# A nanobody against a peptidase M24 domain-containing protein

The starting nanobody sat with CDR3 paired against a strand of its target, a peptidase M24 domain-containing protein from an Atribacteria bacterium, while CDR1 and CDR2 reached mainly to nearby loops. All structures and binding outcomes here were computed rather than measured.

Target sequence: MVVTCAERYGLIVNLSRLVHFGEIAEELMDKLRAVAKVDASFITNTRPGKKVVDIFQEGIRTYGEVGYPGEWKLHHQGGATGYEARDYIATSKINEVVQPNQAFAWNPSIKGVKSEDTIIVNETENEIITDDPEWPKVEVEYNGEKISRPGILVEG

Starting nanobody: QVQLQESGGGLVQAGGSLRLSCTVSGRTFSTVSLGWFRQAAGKGREFVAAMEWGTSKTYHTDSVKGRFTISKDSAKNTMYLQMNSLKPEDTAVYYCAHSILYTDDVGEDRYNNWGQGTQVTVSS

Here is the predicted structure of the unmutated complex.
Amino acid sequence: MVVTCAERYGLIVNLSRLVHFGEIAEELMDKLRAVAKVDASFITNTRPGKKVVDIFQEGIRTYGEVGYPGEWKLHHQGGATGYEARDYIATSKINEVVQPNQAFAWNPSIKGVKSEDTIIVNETENEIITDDPEWPKVEVEYNGEKISRPGILVEG
Amino acid sequence: QVQLQESGGGLVQAGGSLRLSCTVSGRTFSTVSLGWFRQAAGKGREFVAAMEWGTSKTYHTDSVKGRFTISKDSAKNTMYLQMNSLKPEDTAVYYCAHSILYTDDVGEDRYNNWGQGTQVTVSS
């Protein structure tokens, strides 16, 4: 099950959460780790002054690194958000630069899984404003940094 | 959050067996991993074994491989540690630990909910 959009106080935020019934196959966990690493590359590189096209291209490179080089072509990868679900979507030709205090929602996907939160880009670090600290997490490593992204909640 | 209750400790002779239980209550749907740690007198806590709840994947430290078996009963929200061929060096307080994090790292800093511990004493 996936929840992809919510509104509060006129601000639209985007998130996805996965629920699985029964035992999780090893293949599904492999895909989760892979998509979480792509998401980590997007979030880590979304800093003030960075060109959105460079962030997008690094995410595409990361899809290849994790073994799914064509999956980025099947869906958009996310972009800036605010008072619409997306103010713009990142593409190979986007001509935007990340601004301080801007909101982004990256949503990389691999068939059967997806990883998505909304972040606020502050001066020193990104804040994940859709995080639930009690939701299951998956840990991945990107450029030597350990990063947690939403995992799978198992029912039954 | 979650509460953990260990049971099944006791005194046993070398070569004997015990089965430890860890029952999880509270927000049990958040469980990703349950682990067993042990602490001998005067030593730090060390990893023994763990299970990923959703995948049933298990991990064991080398010194207990082949002797200890981890299993679960999902209907009871209970994890078991079957300890066979016990040795005096297995004497310790055994702790159950709970995590919401899928990770290959079994360090104790990956667990932030802990039981009270149960004493296992193996006599020679």

Numbering is sequential along each chain, not by an antibody scheme. Binder Ile100 and Tyr102 made backbone hydrogen bonds with the target's Lys137–Glu139 strand. Binder Arg27, Asp105 and Arg110 formed salt bridges with target Glu134, Lys146 and Glu139, respectively.

## The target loops around Glu134 and Ile24

Round 1 combined F29S, G54S and I100N. Phe29 had rested on target Leu153, Gly54 had bonded to the backbone of target Ile24, and Ile100 had leaned on target Glu134. The design ranked higher and became the parent. Ser29 kept the Leu153 contact, Ser54 added packing against target Ile24 and Val154, and Asn100 hydrogen-bonded to the backbone of target Pro133 and Trp135. An amide plausibly suited that loop, though no edit could be credited alone.

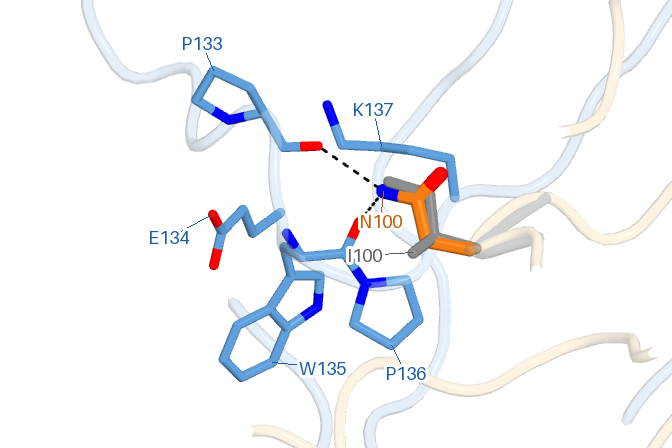
I100N beside target Pro133 to Lys137, with the old side chain gray, the new one orange and target residues blue. The close-ups each come from a single predicted structure, whose polar contacts are dashed; some don't hold up in repeat predictions, and the text doesn't count them.

Round 2 tried V32A, S54D and T55I. Val32 had touched target Pro136, Ser54 had met Ile24 and Val154, and Thr55 had grazed target Glu23, Ile24 and Met29. Computed binding went down sharply. Ala32 lost Pro136, while Asp54 kept serine's contacts and Ile55 settled against Ile24 and Met29. The lost packing, or a charge beside hydrophobic residues, may have been responsible.

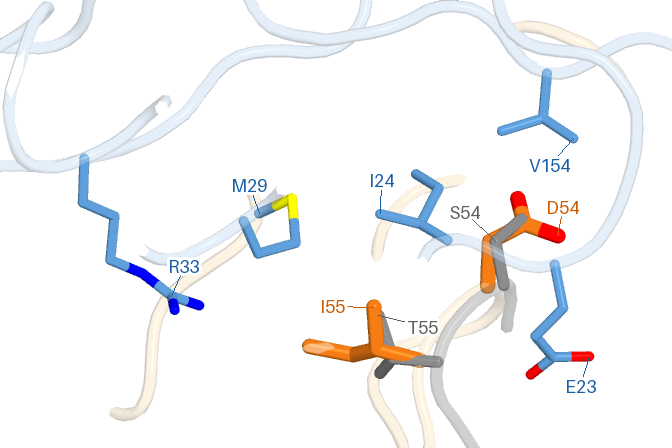
S54D and T55I near target Glu23, Ile24, Met29 and Val154.

In round 3 came S30I, S56D and E108V. Ser30 had brushed target Glu134 and Pro136, Ser56 had hydrogen-bonded to target Glu23, and Glu108 had no steady partner. The set was predicted to be advantageous and was carried forward. Ile30 also brushed target Leu153, Val108 stayed clear, and Asp56 traded the hydrogen bond for a like charge near Glu23. Binder Asn100 gained a bond to the Glu134 backbone, but the edited residues' own contacts hardly explained the gain.

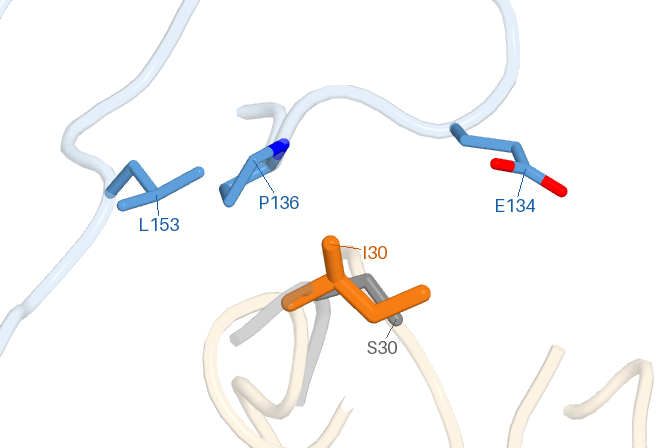
S30I with target Glu134, Pro136 and Leu153.

Round 4 made two reversions, S54G and N100I, where serine had packed against target Ile24 and Val154 and asparagine had bonded to the target backbone from Pro133 to Trp135. The result ranked far lower than the parent. Those contacts disappeared, although both backbone-to-backbone bonds survived and Ile100 leaned on Glu134 again. At least one of the two polar side chains evidently mattered.

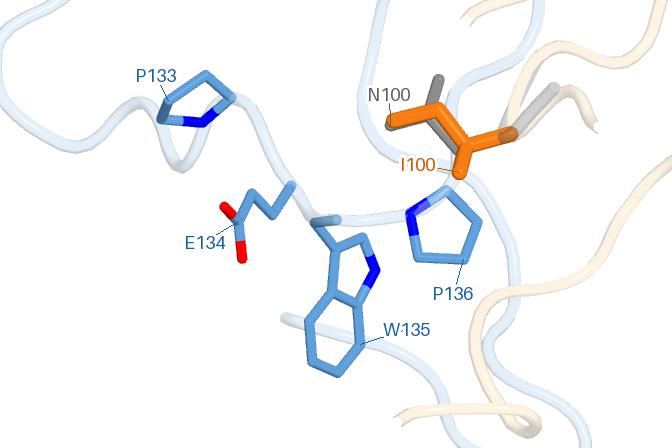
N100I against target Pro133 to Pro136.

## CDR1 and the strand beside CDR3

Round 5 paired R27G with Y102V. Arg27 had formed the salt bridge to target Glu134, and Tyr102 had lain against target Met29 and Val138. This was expected to be a much weaker binder. Gly27 made no lasting contact, Val102 kept tyrosine's partners with a smaller side chain, and binder Ser54 came away from target Ile24. Losing either the charge pair or the ring could have been costly.

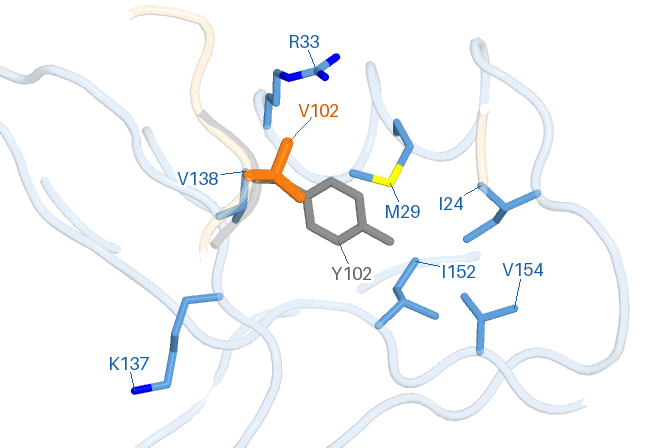
Y102V among target Ile24, Met29, Lys137 and Val138.

Round 6 introduced S33R and Y111F at binder positions with no steady target contact. Computed binding went up, and this design became the parent. Neither new side chain engaged the target, so the contacts offered no explanation; an effect on the nanobody's own loops is conceivable.

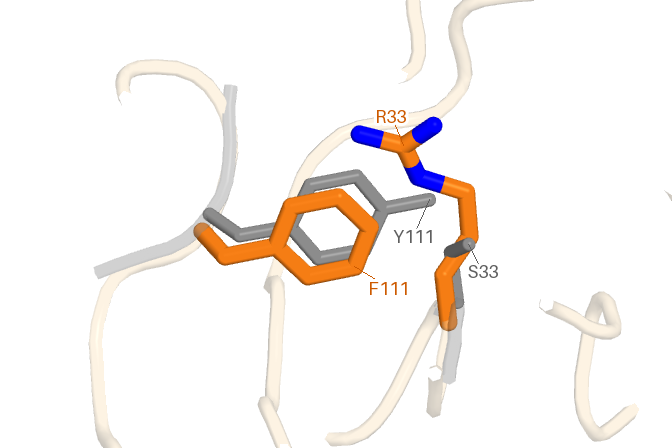
S33R and Y111F, with no target residue close enough to draw.

The edits in round 7 were R27W, I30M and L101H. Arg27 and Ile30 had both met target Glu134, and Leu101 had stretched along target Lys137, Val138 and Glu139. Together they were predicted to be very damaging. Trp27 found no partner, while Met30 moved onto target Trp135, Pro136 and Leu153. His101 hydrogen-bonded to target Ser148 but packed only against Lys137. The new contacts apparently could not replace the salt bridge and strand coverage.

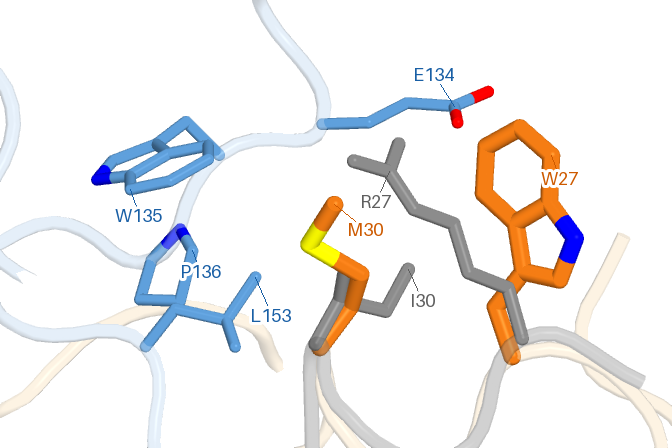
I30M and R27W near target Glu134, Trp135, Pro136 and Leu153.

Round 8 applied R27Q, S54T and Y102W to the residues facing target Glu134, Ile24 and Val154, and Met29 and Val138, respectively. It ranked far lower. Gln27 only skimmed Glu134, and Thr54 kept Val154 but lost Ile24, backbone bond included. Trp102 retained tyrosine's contacts and added packing with target Lys137. The losses at 27 and 54 were the visible suspects, though the larger ring could not be cleared.

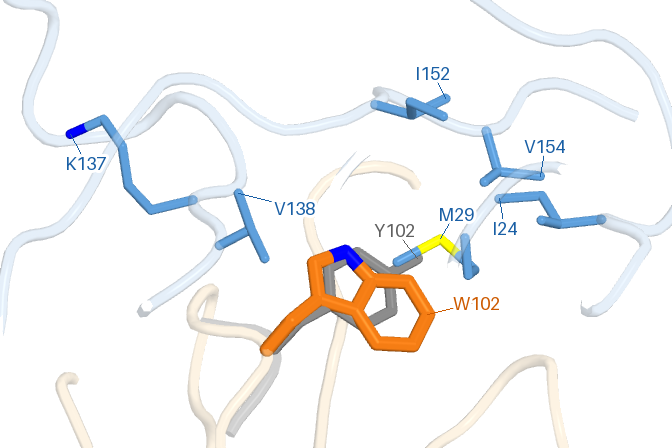
Y102W among target Ile24, Met29, Lys137 and Val138.

## Backbone contacts at binder positions 54 and 100

Round 9 joined S54G to N100Q, replacing the serine against target Ile24 and Val154 and the asparagine bonded to target Pro133, Glu134 and Trp135. Computed binding fell steeply. Gly54 kept only its backbone bond, and Gln100 reached Pro133 and Glu134 but missed Trp135. The extra methylene may have misplaced the amide, although the lost serine confounded that reading.

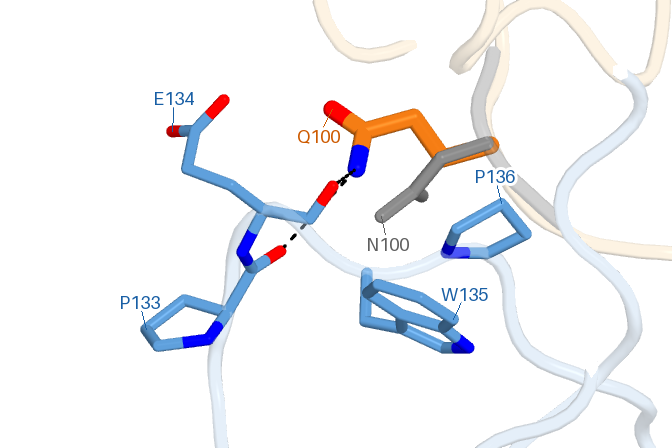
N100Q beside target Pro133 to Pro136.

Round 10 changed the same two residues, with S54H and N100W, and added T103N, where threonine had both packed against and hydrogen-bonded to target Glu139. A much weaker binder was predicted. His54 lost target Ile24, and Asn103 kept only the hydrogen bond. Trp100 spread over the target loop but held just one of asparagine's three bonds there, to Pro133. Bulk seemed a poor substitute for well-placed polar groups.

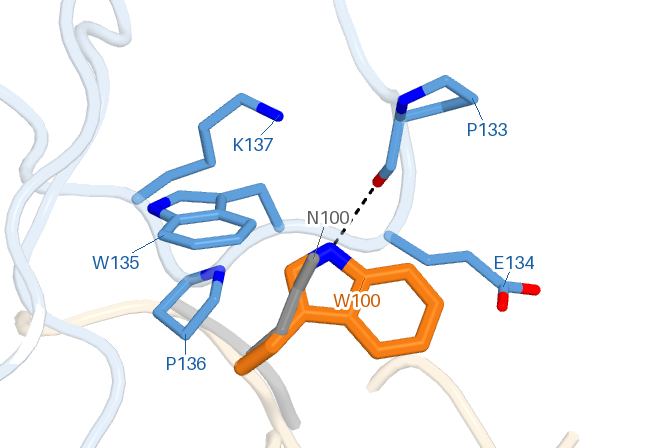
N100W with target Pro133 to Lys137.

Round 11 brought R27Y, S29R and N100S, at residues that had engaged target Glu134, Leu153 and the Pro133–Trp135 backbone, respectively. The design ranked lower. Arg29 kept Leu153 and gained a salt bridge with target Glu155, but Tyr27 scarcely reached Glu134, and Ser100 retained only its backbone bond to target Lys137. Serine was probably too short to span the loop.

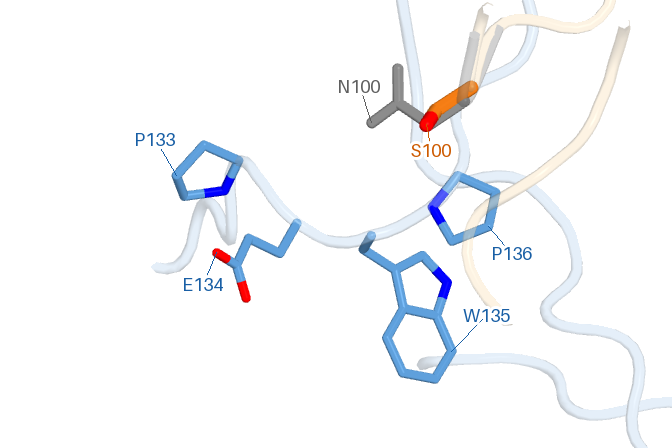
N100S next to target Pro133 to Pro136.

Round 12 comprised S29F, S54G and D109S. Ser29 had touched target Leu153, Ser54 had lain against target Ile24 and Val154, and Asp109 had no regular contact. The combination was predicted to be damaging. Phe29 still met Leu153 and Ser109 remained free, while Gly54 lost the packing. With Asn100 intact, this hinted that Ser54 mattered in itself, without isolating it.

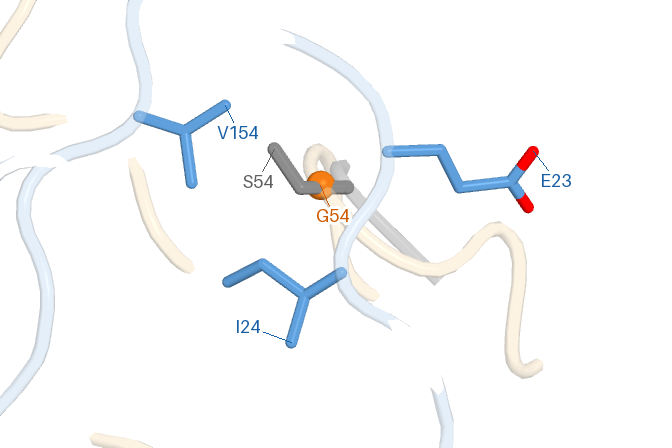
S54G near target Glu23, Ile24 and Val154.

## Around target Leu153 and Met29

Round 13 restored two starting residues through S29F and I30S, where Ser29 had contacted target Leu153 and Ile30 target Glu134. Computed binding went down. Both contacts persisted and Phe29 also reached Glu134, but binder Asn100 lost its bond to the Glu134 backbone. That bond had appeared when Ile30 arrived, so CDR1 may have helped seat CDR3.

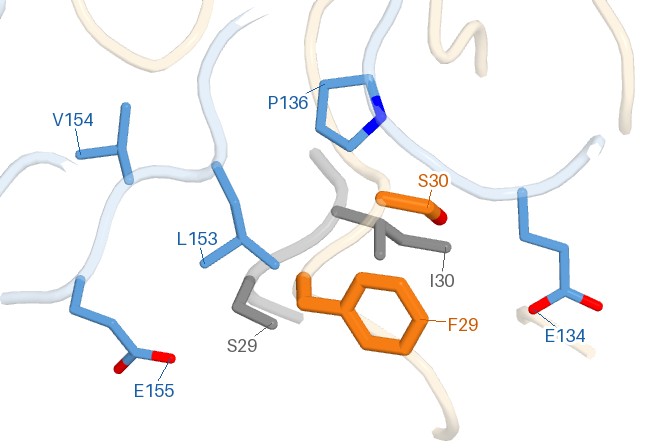
S29F and I30S beside target Glu134, Pro136 and Leu153.

In round 14 the edits were R27S, S29G and T55I. Arg27 had paired with target Glu134, Ser29 had sat on target Leu153, and the Thr55 backbone had bonded to target Glu23. This design ranked far lower. Ser27 lost contact, Gly29 only grazed target Leu153 and Val154, and Ile55 exchanged the Glu23 bond for packing against target Met29. The missing salt bridge was again a likely contributor.

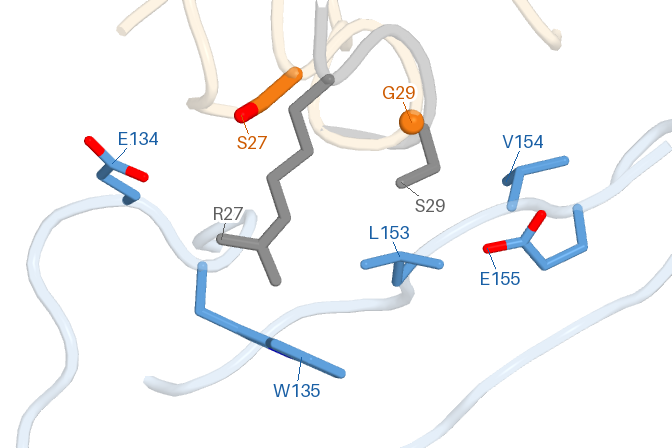
S29G and R27S near target Glu134, Leu153 and Val154.

Round 15 tested S29R, L101V and Y102F, at residues lying on target Leu153, the Lys137–Glu139 strand, and Met29 and Val138, respectively. It was expected to be a weaker binder. Arg29 again bridged to target Glu155, and Phe102 kept tyrosine's contacts while adding target Ile24, but Val101 touched only Lys137. Reduced strand coverage may have outweighed the gains, though the missing hydroxyl could also have counted.

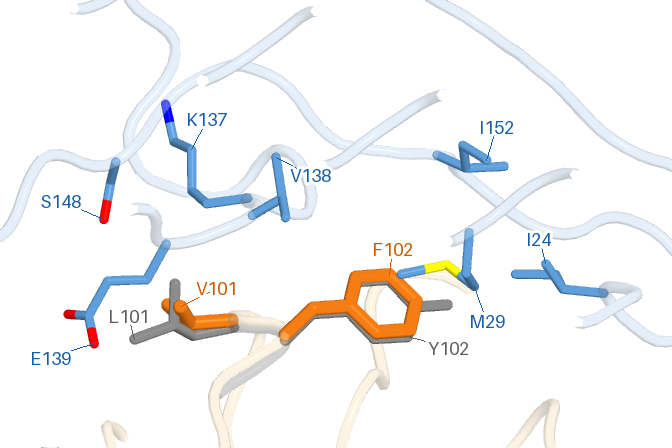
Y102F and L101V with target Ile24, Met29 and Lys137 to Glu139.

Round 16 coupled Y102M with D105E. Tyr102 had packed against target Met29 and Val138 while bonding to the Lys137 and Glu139 backbone, and Asp105 had paired with target Lys146. The pair was predicted to be severely damaging. Met102 reached target Leu32 and Gly151 but lost Val138 and the Glu139 bond. Glu105 kept the salt bridge but lay near the like charge of Glu139. Frayed strand pairing and repulsion were both plausible causes.

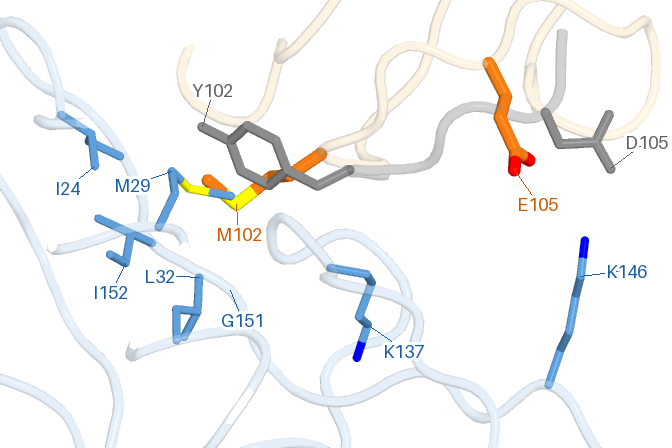
Y102M and D105E among target Met29, Leu32, Lys137, Lys146 and Gly151.

## The whole interface

The best design was the parent from round 6, carrying F29S, S30I, S33R, G54S, S56D, I100N, E108V and Y111F. It ranked far higher than the start, and its interface was predicted with confidence.

Final nanobody: QVQLQESGGGLVQAGGSLRLSCTVSGRTSITVRLGWFRQAAGKGREFVAAMEWSTDKTYHTDSVKGRFTISKDSAKNTMYLQMNSLKPEDTAVYYCAHSNLYTDDVGVDRFNNWGQGTQVTVSS

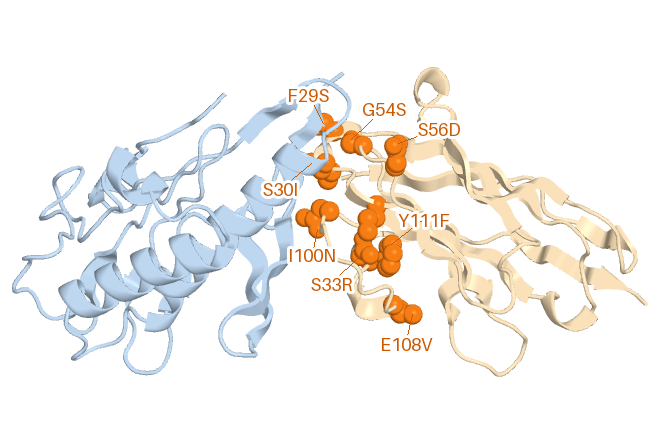
The final complex, with the target pale blue, the binder pale orange and side chains that differ from the start as orange spheres.

The predictions favored a CDR3 paired backbone to backbone with target Lys137 and Glu139. Along it, they preferred asparagine at 100 to bond with the adjoining target loop, leucine at 101 to cover the strand, and tyrosine at 102 against target Met29 and Val138. Binder Thr103, Asp105 and Arg110 supplied polar partners for target Glu139 and Lys146. On the flanks, the favored residues were arginine at 27 for target Glu134, serine at 29 beside isoleucine at 30, valine at 32 on target Pro136, and a small, neutral serine at 54 against target Ile24 and Val154.

Every design that replaced binder Arg27, Ser54, Asn100, Leu101 or Tyr102 ranked lower, although edits always came in groups, so each preference remains an inference. The trade to avoid, in these predictions, was giving up the Glu134 salt bridge, hydrogen bonds to the target backbone or packing along the strand for extra bulk or new contacts elsewhere.